The binder covered a compact surface on the PhiH1 repressor-like protein from Halobacteria: one face of a helix near the N-terminus, the acidic end of a later helix, and the loop leading from there into the next. The binder was a 124-residue nanobody (VHH).

Target sequence: MKPVDDQILELMRDEGNLTPRAVDDFGVAVSDYAGDRFSVLRRYGLVERISRGLYRLTDDGRAYLDEELDAAELEPVE

Starting design: QVQLQESGGGLVQAGGSLRLSCAASGRTDSIKWTGWFRQAPGKEREFVAAVNVIYGWTYYADSVKGRFTISRDNAKNTVFLQMNSLKPEDTAVYYCAGLNRGIYDLGPSEFDYWGKGTQVTVSS

Numbering is sequential along each chain and follows no antibody scheme. All structures and binding effects were computed, not measured.

At the start, the binder's Lys32 and Trp33 (CDR1) and Asn52 (CDR2) converged on target Gly27 in the loop. Also in CDR2, Tyr55, Trp57 and Tyr59 lay along the target's N-terminal region. In CDR3, Gly102, Ile103 and Tyr104 met the target between Asp24 and Tyr33.

## Round 1: Trp57Phe and Asp105Ser

Relative to the starting design, Trp57Phe with Asp105Ser made the predicted interaction stronger. Trp57 had rested against target Gln7 and Val28 and hydrogen-bonded to Glu10. Phenylalanine gave up that bond but lay against all three, and binder Tyr55 gained contact with target Phe26 and Val28. Position 105 in CDR3 made no lasting contact before or after. A smaller ring may have let CDR2 settle closer, though neither substitution was tested alone. Both were carried forward in the running best.

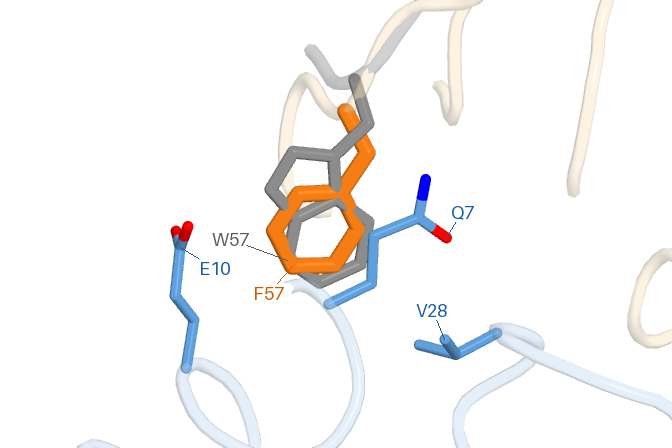
Trp57Phe beside target Gln7, Glu10 and Val28, with the old side chain gray, the new one orange and target residues blue. Each close-up shows one of several predicted models, with close polar atoms joined by dashes; the description keeps to bonds found in a majority of the models.

## Round 2: Gly102Asp and Ile103Val

The predicted effect of Gly102Asp with Ile103Val on binding was strongly negative. Both original residues had hydrogen-bonded through their backbones, Gly102 to target Asp24 and Ile103 to the main chain of target Val28 and Val30. The variant could not be placed reliably. A new carboxylate near Asp24 plausibly brought crowding and repulsion, though the valine may have contributed.

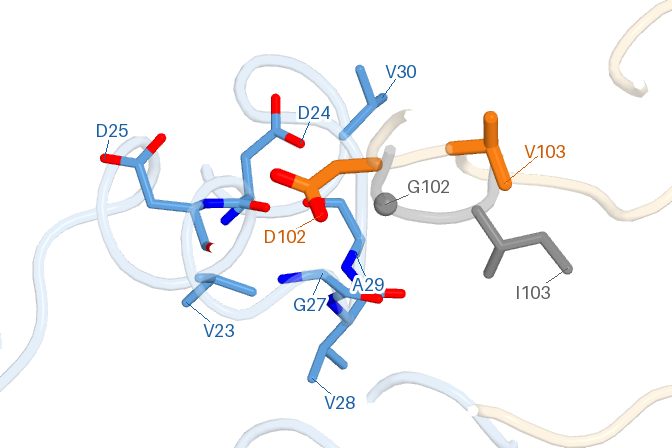
Gly102Asp and Ile103Val laid onto the earlier pose, near target Asp24, Val28 and Val30.

## Round 3: Arg101Ser

In the Arg101Ser variant, modelled recognition of the target was better. This CDR3 arginine had only grazed target Asp24 and Gly27, and serine brushed the same residues plus Val30. Such light contacts did not explain the gain. The substitution was kept.

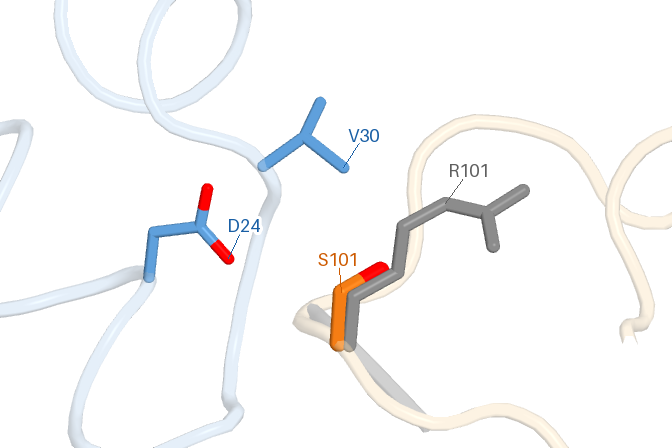
Arg101Ser near target Asp24 and Val30.

## Round 4: Gly102Ser

For this binder, Gly102Ser was predicted to hinder binding severely. Glycine's backbone had bonded to target Asp24, and with serine no dependable binding mode emerged. Serine has the same backbone groups, so the likely problem was a lack of room for its side chain, or a loop conformation that only glycine adopts easily.

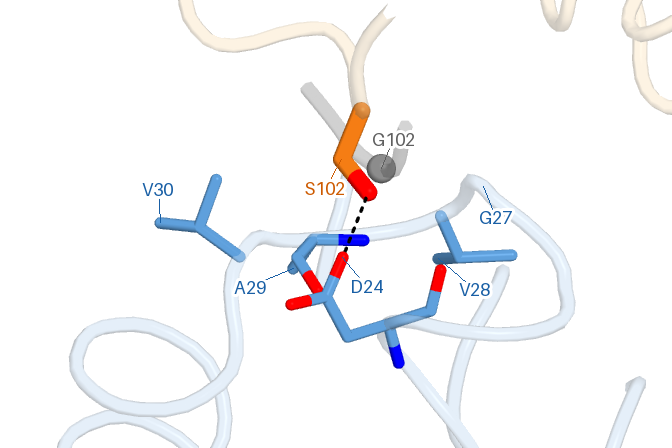
Gly102Ser beside target Asp24 and the loop from Gly27 to Val30.

## Round 5: Tyr59Met and Gly102Gln

Relative to the running best, Tyr59Met with Gly102Gln made the computed interaction far weaker. By this stage, Tyr59 lay against target Pro3 and Gln7 and hydrogen-bonded to the latter. Methionine lacks its ring and hydroxyl, while glutamine added bulk where Gly102 had met target Asp24. Either could have left the binder's placement as uncertain as it was.

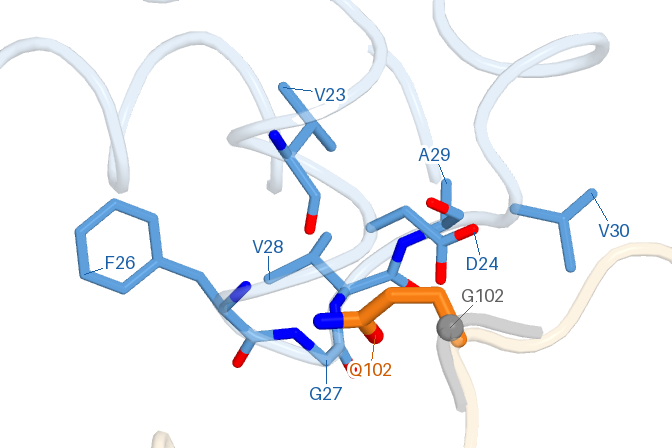
Gly102Gln laid onto the earlier pose, near target Val23, Asp24 and Phe26 through Val30.

## Round 6: Asn52Ile and Phe57Tyr

The modelled effect of Asn52Ile with Phe57Tyr was sharply negative, and no well-defined complex resulted. Isoleucine's side chain could not replace the hydrogen bond from Asn52 to the backbone of target Gly27. Tyrosine added a hydroxyl to a ring seated among target Gln7, Glu10 and Val28. The lost bond was a plausible cause, but the pair did not separate the effects.

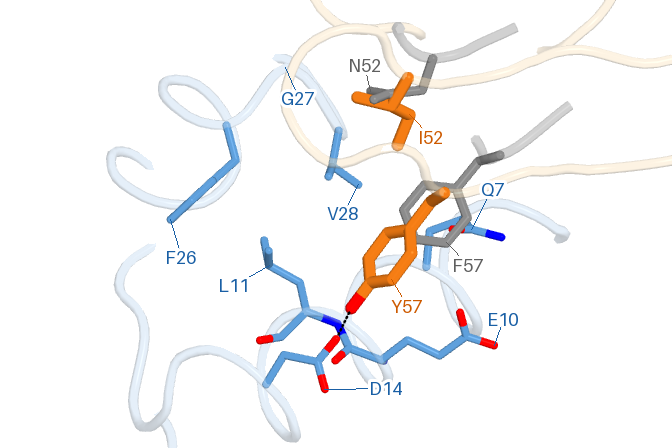
Asn52Ile and Phe57Tyr with target Gln7, Glu10, Gly27 and Val28.

## Round 7: Phe57Val and Tyr59Pro

In the variant carrying Phe57Val and Tyr59Pro, predicted recognition was much poorer. Both rings that had flanked target Gln7 were gone, and the binder had no clear seat. Valine was probably too short to span target Gln7, Glu10 and Val28, and proline may also have distorted the binder's strand.

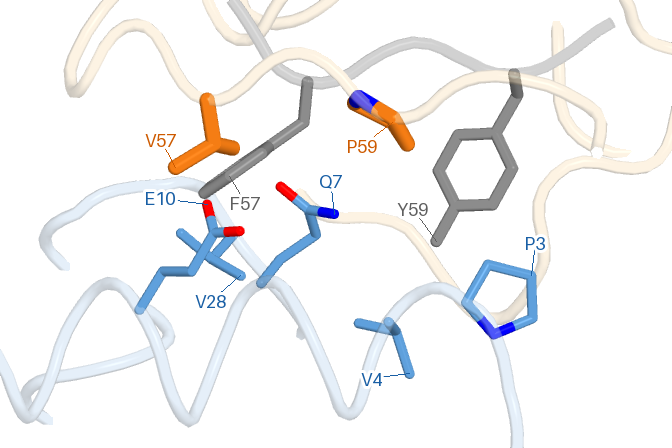
Phe57Val and Tyr59Pro facing target Pro3, Gln7, Glu10 and Val28.

## Round 8: Tyr59Gln and Tyr104Leu

Tyr59Gln with Tyr104Leu was predicted to hinder binding greatly. Tyr59 had covered target Pro3 and Gln7, and Tyr104 had covered target Val30 and Tyr33. New contacts could not be assigned with confidence. Glutamine retains polarity and leucine hydrophobicity, which suggested that a flat ring mattered at one site or both.

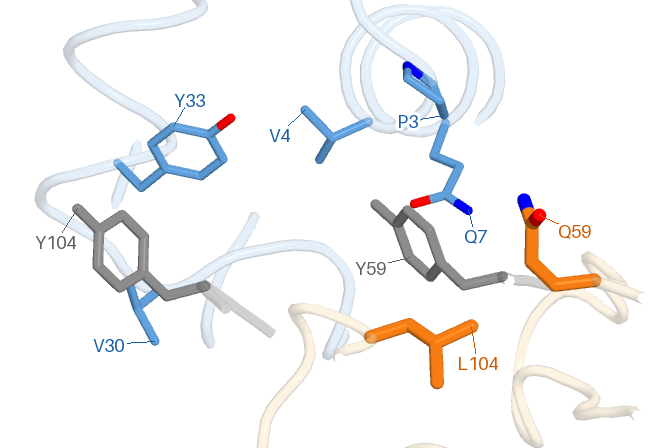
Tyr59Gln and Tyr104Leu with target Pro3, Gln7, Val30 and Tyr33.

## Round 9: Tyr55Trp and Tyr59Ser

Compared with the running best, Tyr55Trp with Tyr59Ser made the expected interaction far weaker, leaving its geometry unresolved. Tyr55 had nestled against target Leu11, Phe26 and Val28 and hydrogen-bonded to Glu15. Tryptophan may have been too bulky there, but shortening Tyr59, the partner of target Pro3 and Gln7, could equally have been responsible.

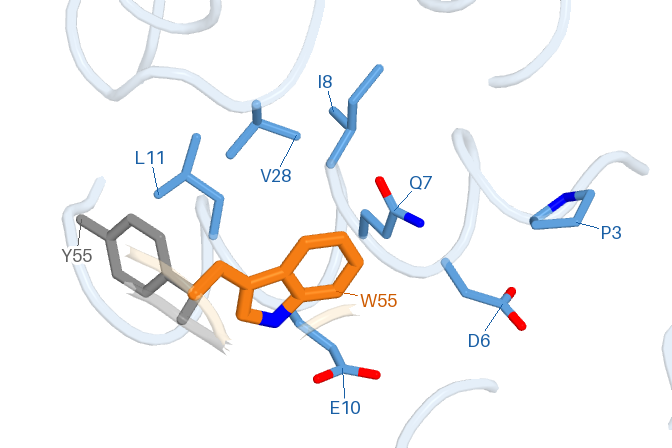
Tyr55Trp laid onto the earlier pose, with target Gln7, Glu10, Leu11 and Val28.

## Round 10: Phe57Asp and Gly102Val

The computed effect of Phe57Asp with Gly102Val was heavily negative, with no trustworthy arrangement of the two chains. Aspartate put a negative charge where a ring had touched target Glu10, and valine put a branched side chain where glycine had approached target Asp24. Repulsion and crowding were both reasonable explanations.

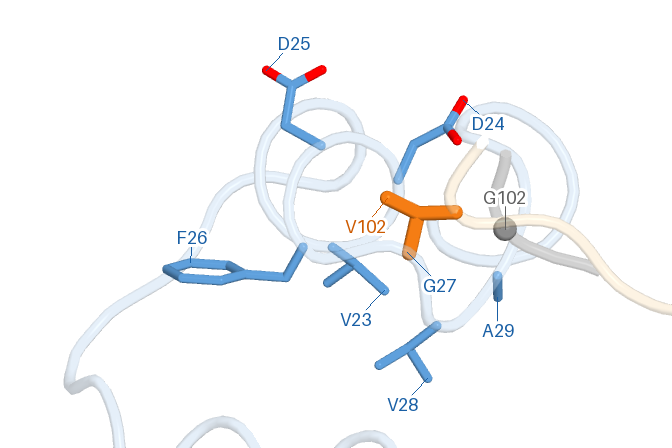
Gly102Val laid onto the earlier pose, beside target Val23 through Ala29.

## Round 11: Tyr59Ser

In the Tyr59Ser variant, modelled recognition was much poorer, and the binder's position became uncertain. Serine kept a hydroxyl but presumably lacked the reach to bond to target Gln7 or cover Pro3. This substitution was damaging enough alone that round 9 could not be read as evidence against Tyr55Trp.

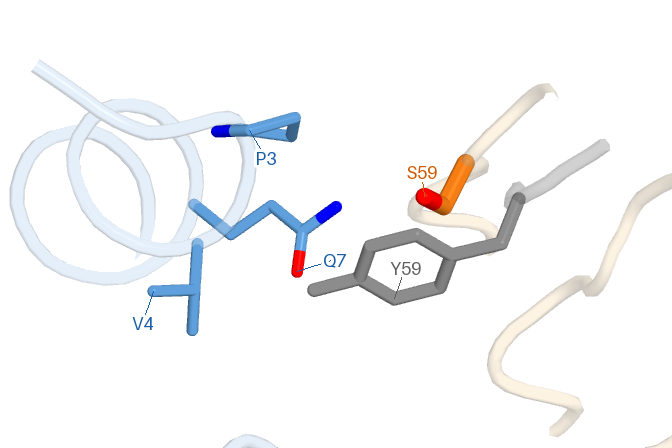
Tyr59Ser opposite target Pro3, Val4 and Gln7.

## Round 12: Tyr55Ser and Ile103Asp

For this binder, Tyr55Ser with Ile103Asp was predicted to hinder binding badly, and no convincing complex formed. Serine removed the ring that had lain on target Leu11, Phe26 and Val28. Aspartate could in principle keep Ile103's backbone bonds to target Val28 and Val30, but its charge probably suited neither those valines nor nearby target Asp24.

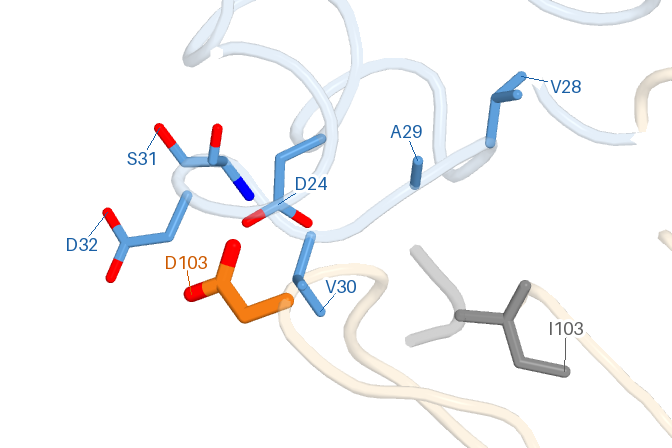
Ile103Asp laid onto the earlier pose, near target Asp24 and Val28 through Asp32.

## Round 13: Trp33Tyr

Relative to the running best, Trp33Tyr made the predicted interaction far weaker. Trp33 had hydrogen-bonded to the backbone of target Gly27, whereas the tyrosine variant could not be positioned reliably. Tyrosine's differently shaped ring may have fitted poorly, but the contacts did not establish a cause.

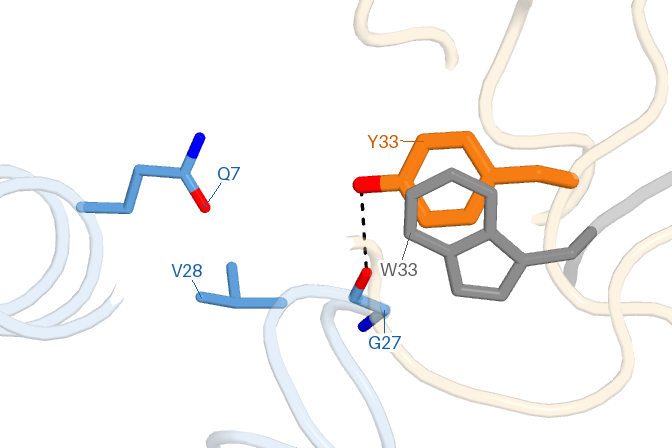
Trp33Tyr near target Gln7, Gly27 and Val28.

## Round 14: Trp33Thr and Ile54Val

The predicted effect of Trp33Thr with Ile54Val on binding was positive. Threonine only skimmed target Gly27, so tryptophan's hydrogen bond was dispensable in this setting. In CDR2, Val54 sat against target Phe26, which isoleucine had hardly reached.

Neighbouring contacts shifted too. Binder Lys32 gained contact with target Asp25, and binder Asn52 added a hydrogen bond to the backbone of target Phe26. Binder Tyr55 switched its hydrogen bond from target Glu15 to Asp14 and left Val28, while binder Tyr59 left target Pro3. The smaller side chains may have let the binder reseat itself, though neither could be credited alone. Both were carried forward.

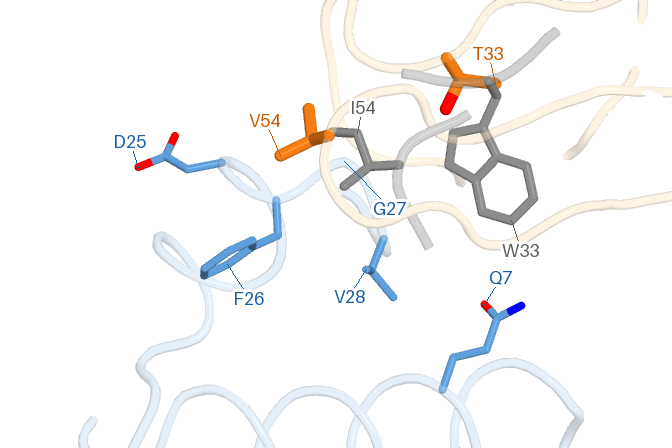
Trp33Thr and Ile54Val with target Gln7 and Asp25 through Val28.

## Round 15: Asn52Ala

In the Asn52Ala variant, computed recognition was much poorer, with no settled binding mode. Asn52 had hydrogen-bonded to the backbone of target Phe26 and Gly27, which a methyl side chain cannot do. Together with round 6, this pointed to the asparagine as a polar anchor.

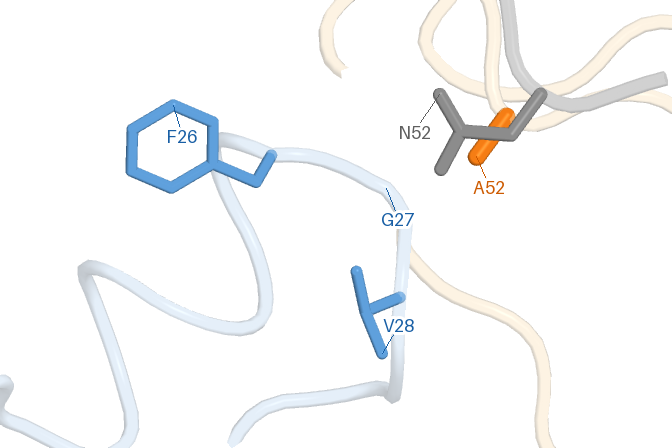
Asn52Ala beside target Phe26, Gly27 and Val28.

## Round 16: Tyr59Asn and Gly102Ser

Tyr59Asn with Gly102Ser was predicted to hinder binding severely, and the interface was poorly defined. Asparagine probably could not reproduce tyrosine's packing and bond with target Gln7. However, Gly102Ser, next to target Asp24, had caused a large loss alone in round 4 and may have sufficed here.

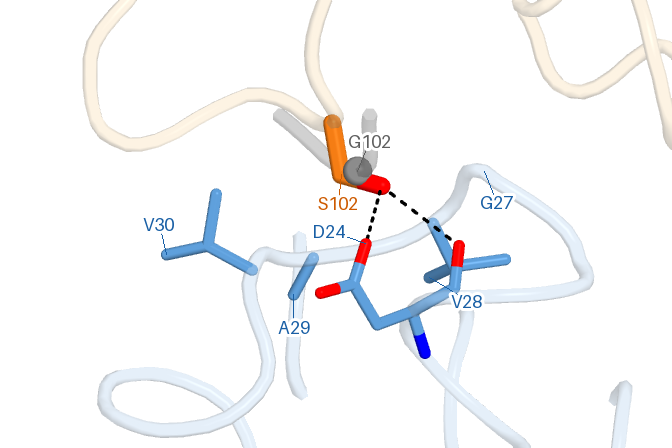
Gly102Ser near target Asp24 and Gly27 through Val30.

## Round 17: Thr33Ile and Tyr104Gly

Relative to the running best, Thr33Ile with Tyr104Gly made the modelled interaction far weaker. Isoleucine, like threonine, only brushed target Gly27. Tyr104 had leaned on target Val30 and Tyr33, whereas glycine kept just a faint contact with Val30. The missing ring was the likelier cause, though it was not isolated.

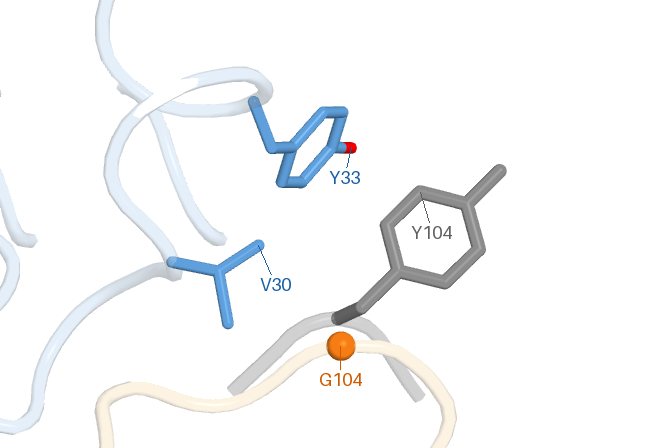
Tyr104Gly opposite target Val30 and Tyr33.

## The overall best

The best design came from round 14 and carried Trp33Thr, Ile54Val, Trp57Phe, Arg101Ser and Asp105Ser. Its predicted binding was far better than that of the start, and its interface was modelled with confidence.

Final design: QVQLQESGGGLVQAGGSLRLSCAASGRTDSIKTTGWFRQAPGKEREFVAAVNVVYGFTYYADSVKGRFTISRDNAKNTVFLQMNSLKPEDTAVYYCAGLNSGIYSLGPSEFDYWGKGTQVTVSS

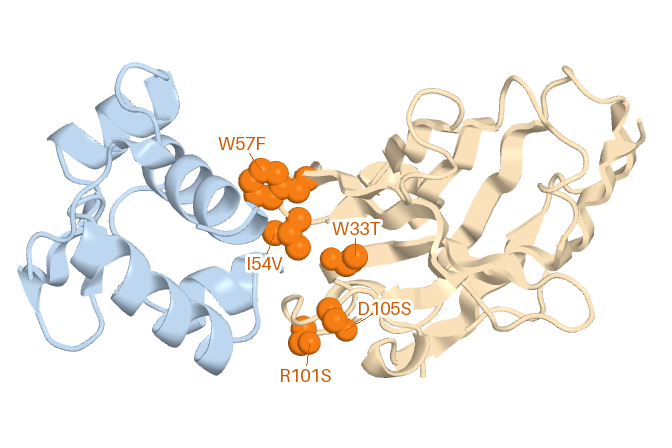
The final complex, with the target pale blue, the binder pale orange and side chains that differ from the start as orange spheres.

## What this target wants from a binder

The predictions favored aromatic rings along the target's N-terminal helix: binder Tyr55 on target Leu11 and Asp14, Phe57 on target Gln7, Glu10 and nearby Val28, and Tyr59 on target Gln7. Binder Tyr104 supplied another ring against target Val30 and Tyr33. Of these, only Tyr59 was tested alone.

Around the target's loop, they favored hydrogen bonds involving backbone: the Asn52 side chain to target Phe26 and Gly27, Gly102 to target Asp24, and Ile103 to target Val30. Binder Lys32 and Val54 added packing against target Asp25 and Phe26, respectively. Smaller side chains at binder positions 33, 54, 57, 101 and 105 accompanied the gains, although only Arg101Ser was isolated.

The predictions argued most directly against any side chain at binder position 102, removing the amide at 52, shortening Tyr59, and tyrosine at 33. Paired substitutions also cautioned against stripping the rings from 55, 57 or 104, and against placing aspartate at 57 or 103 next to this acidic surface.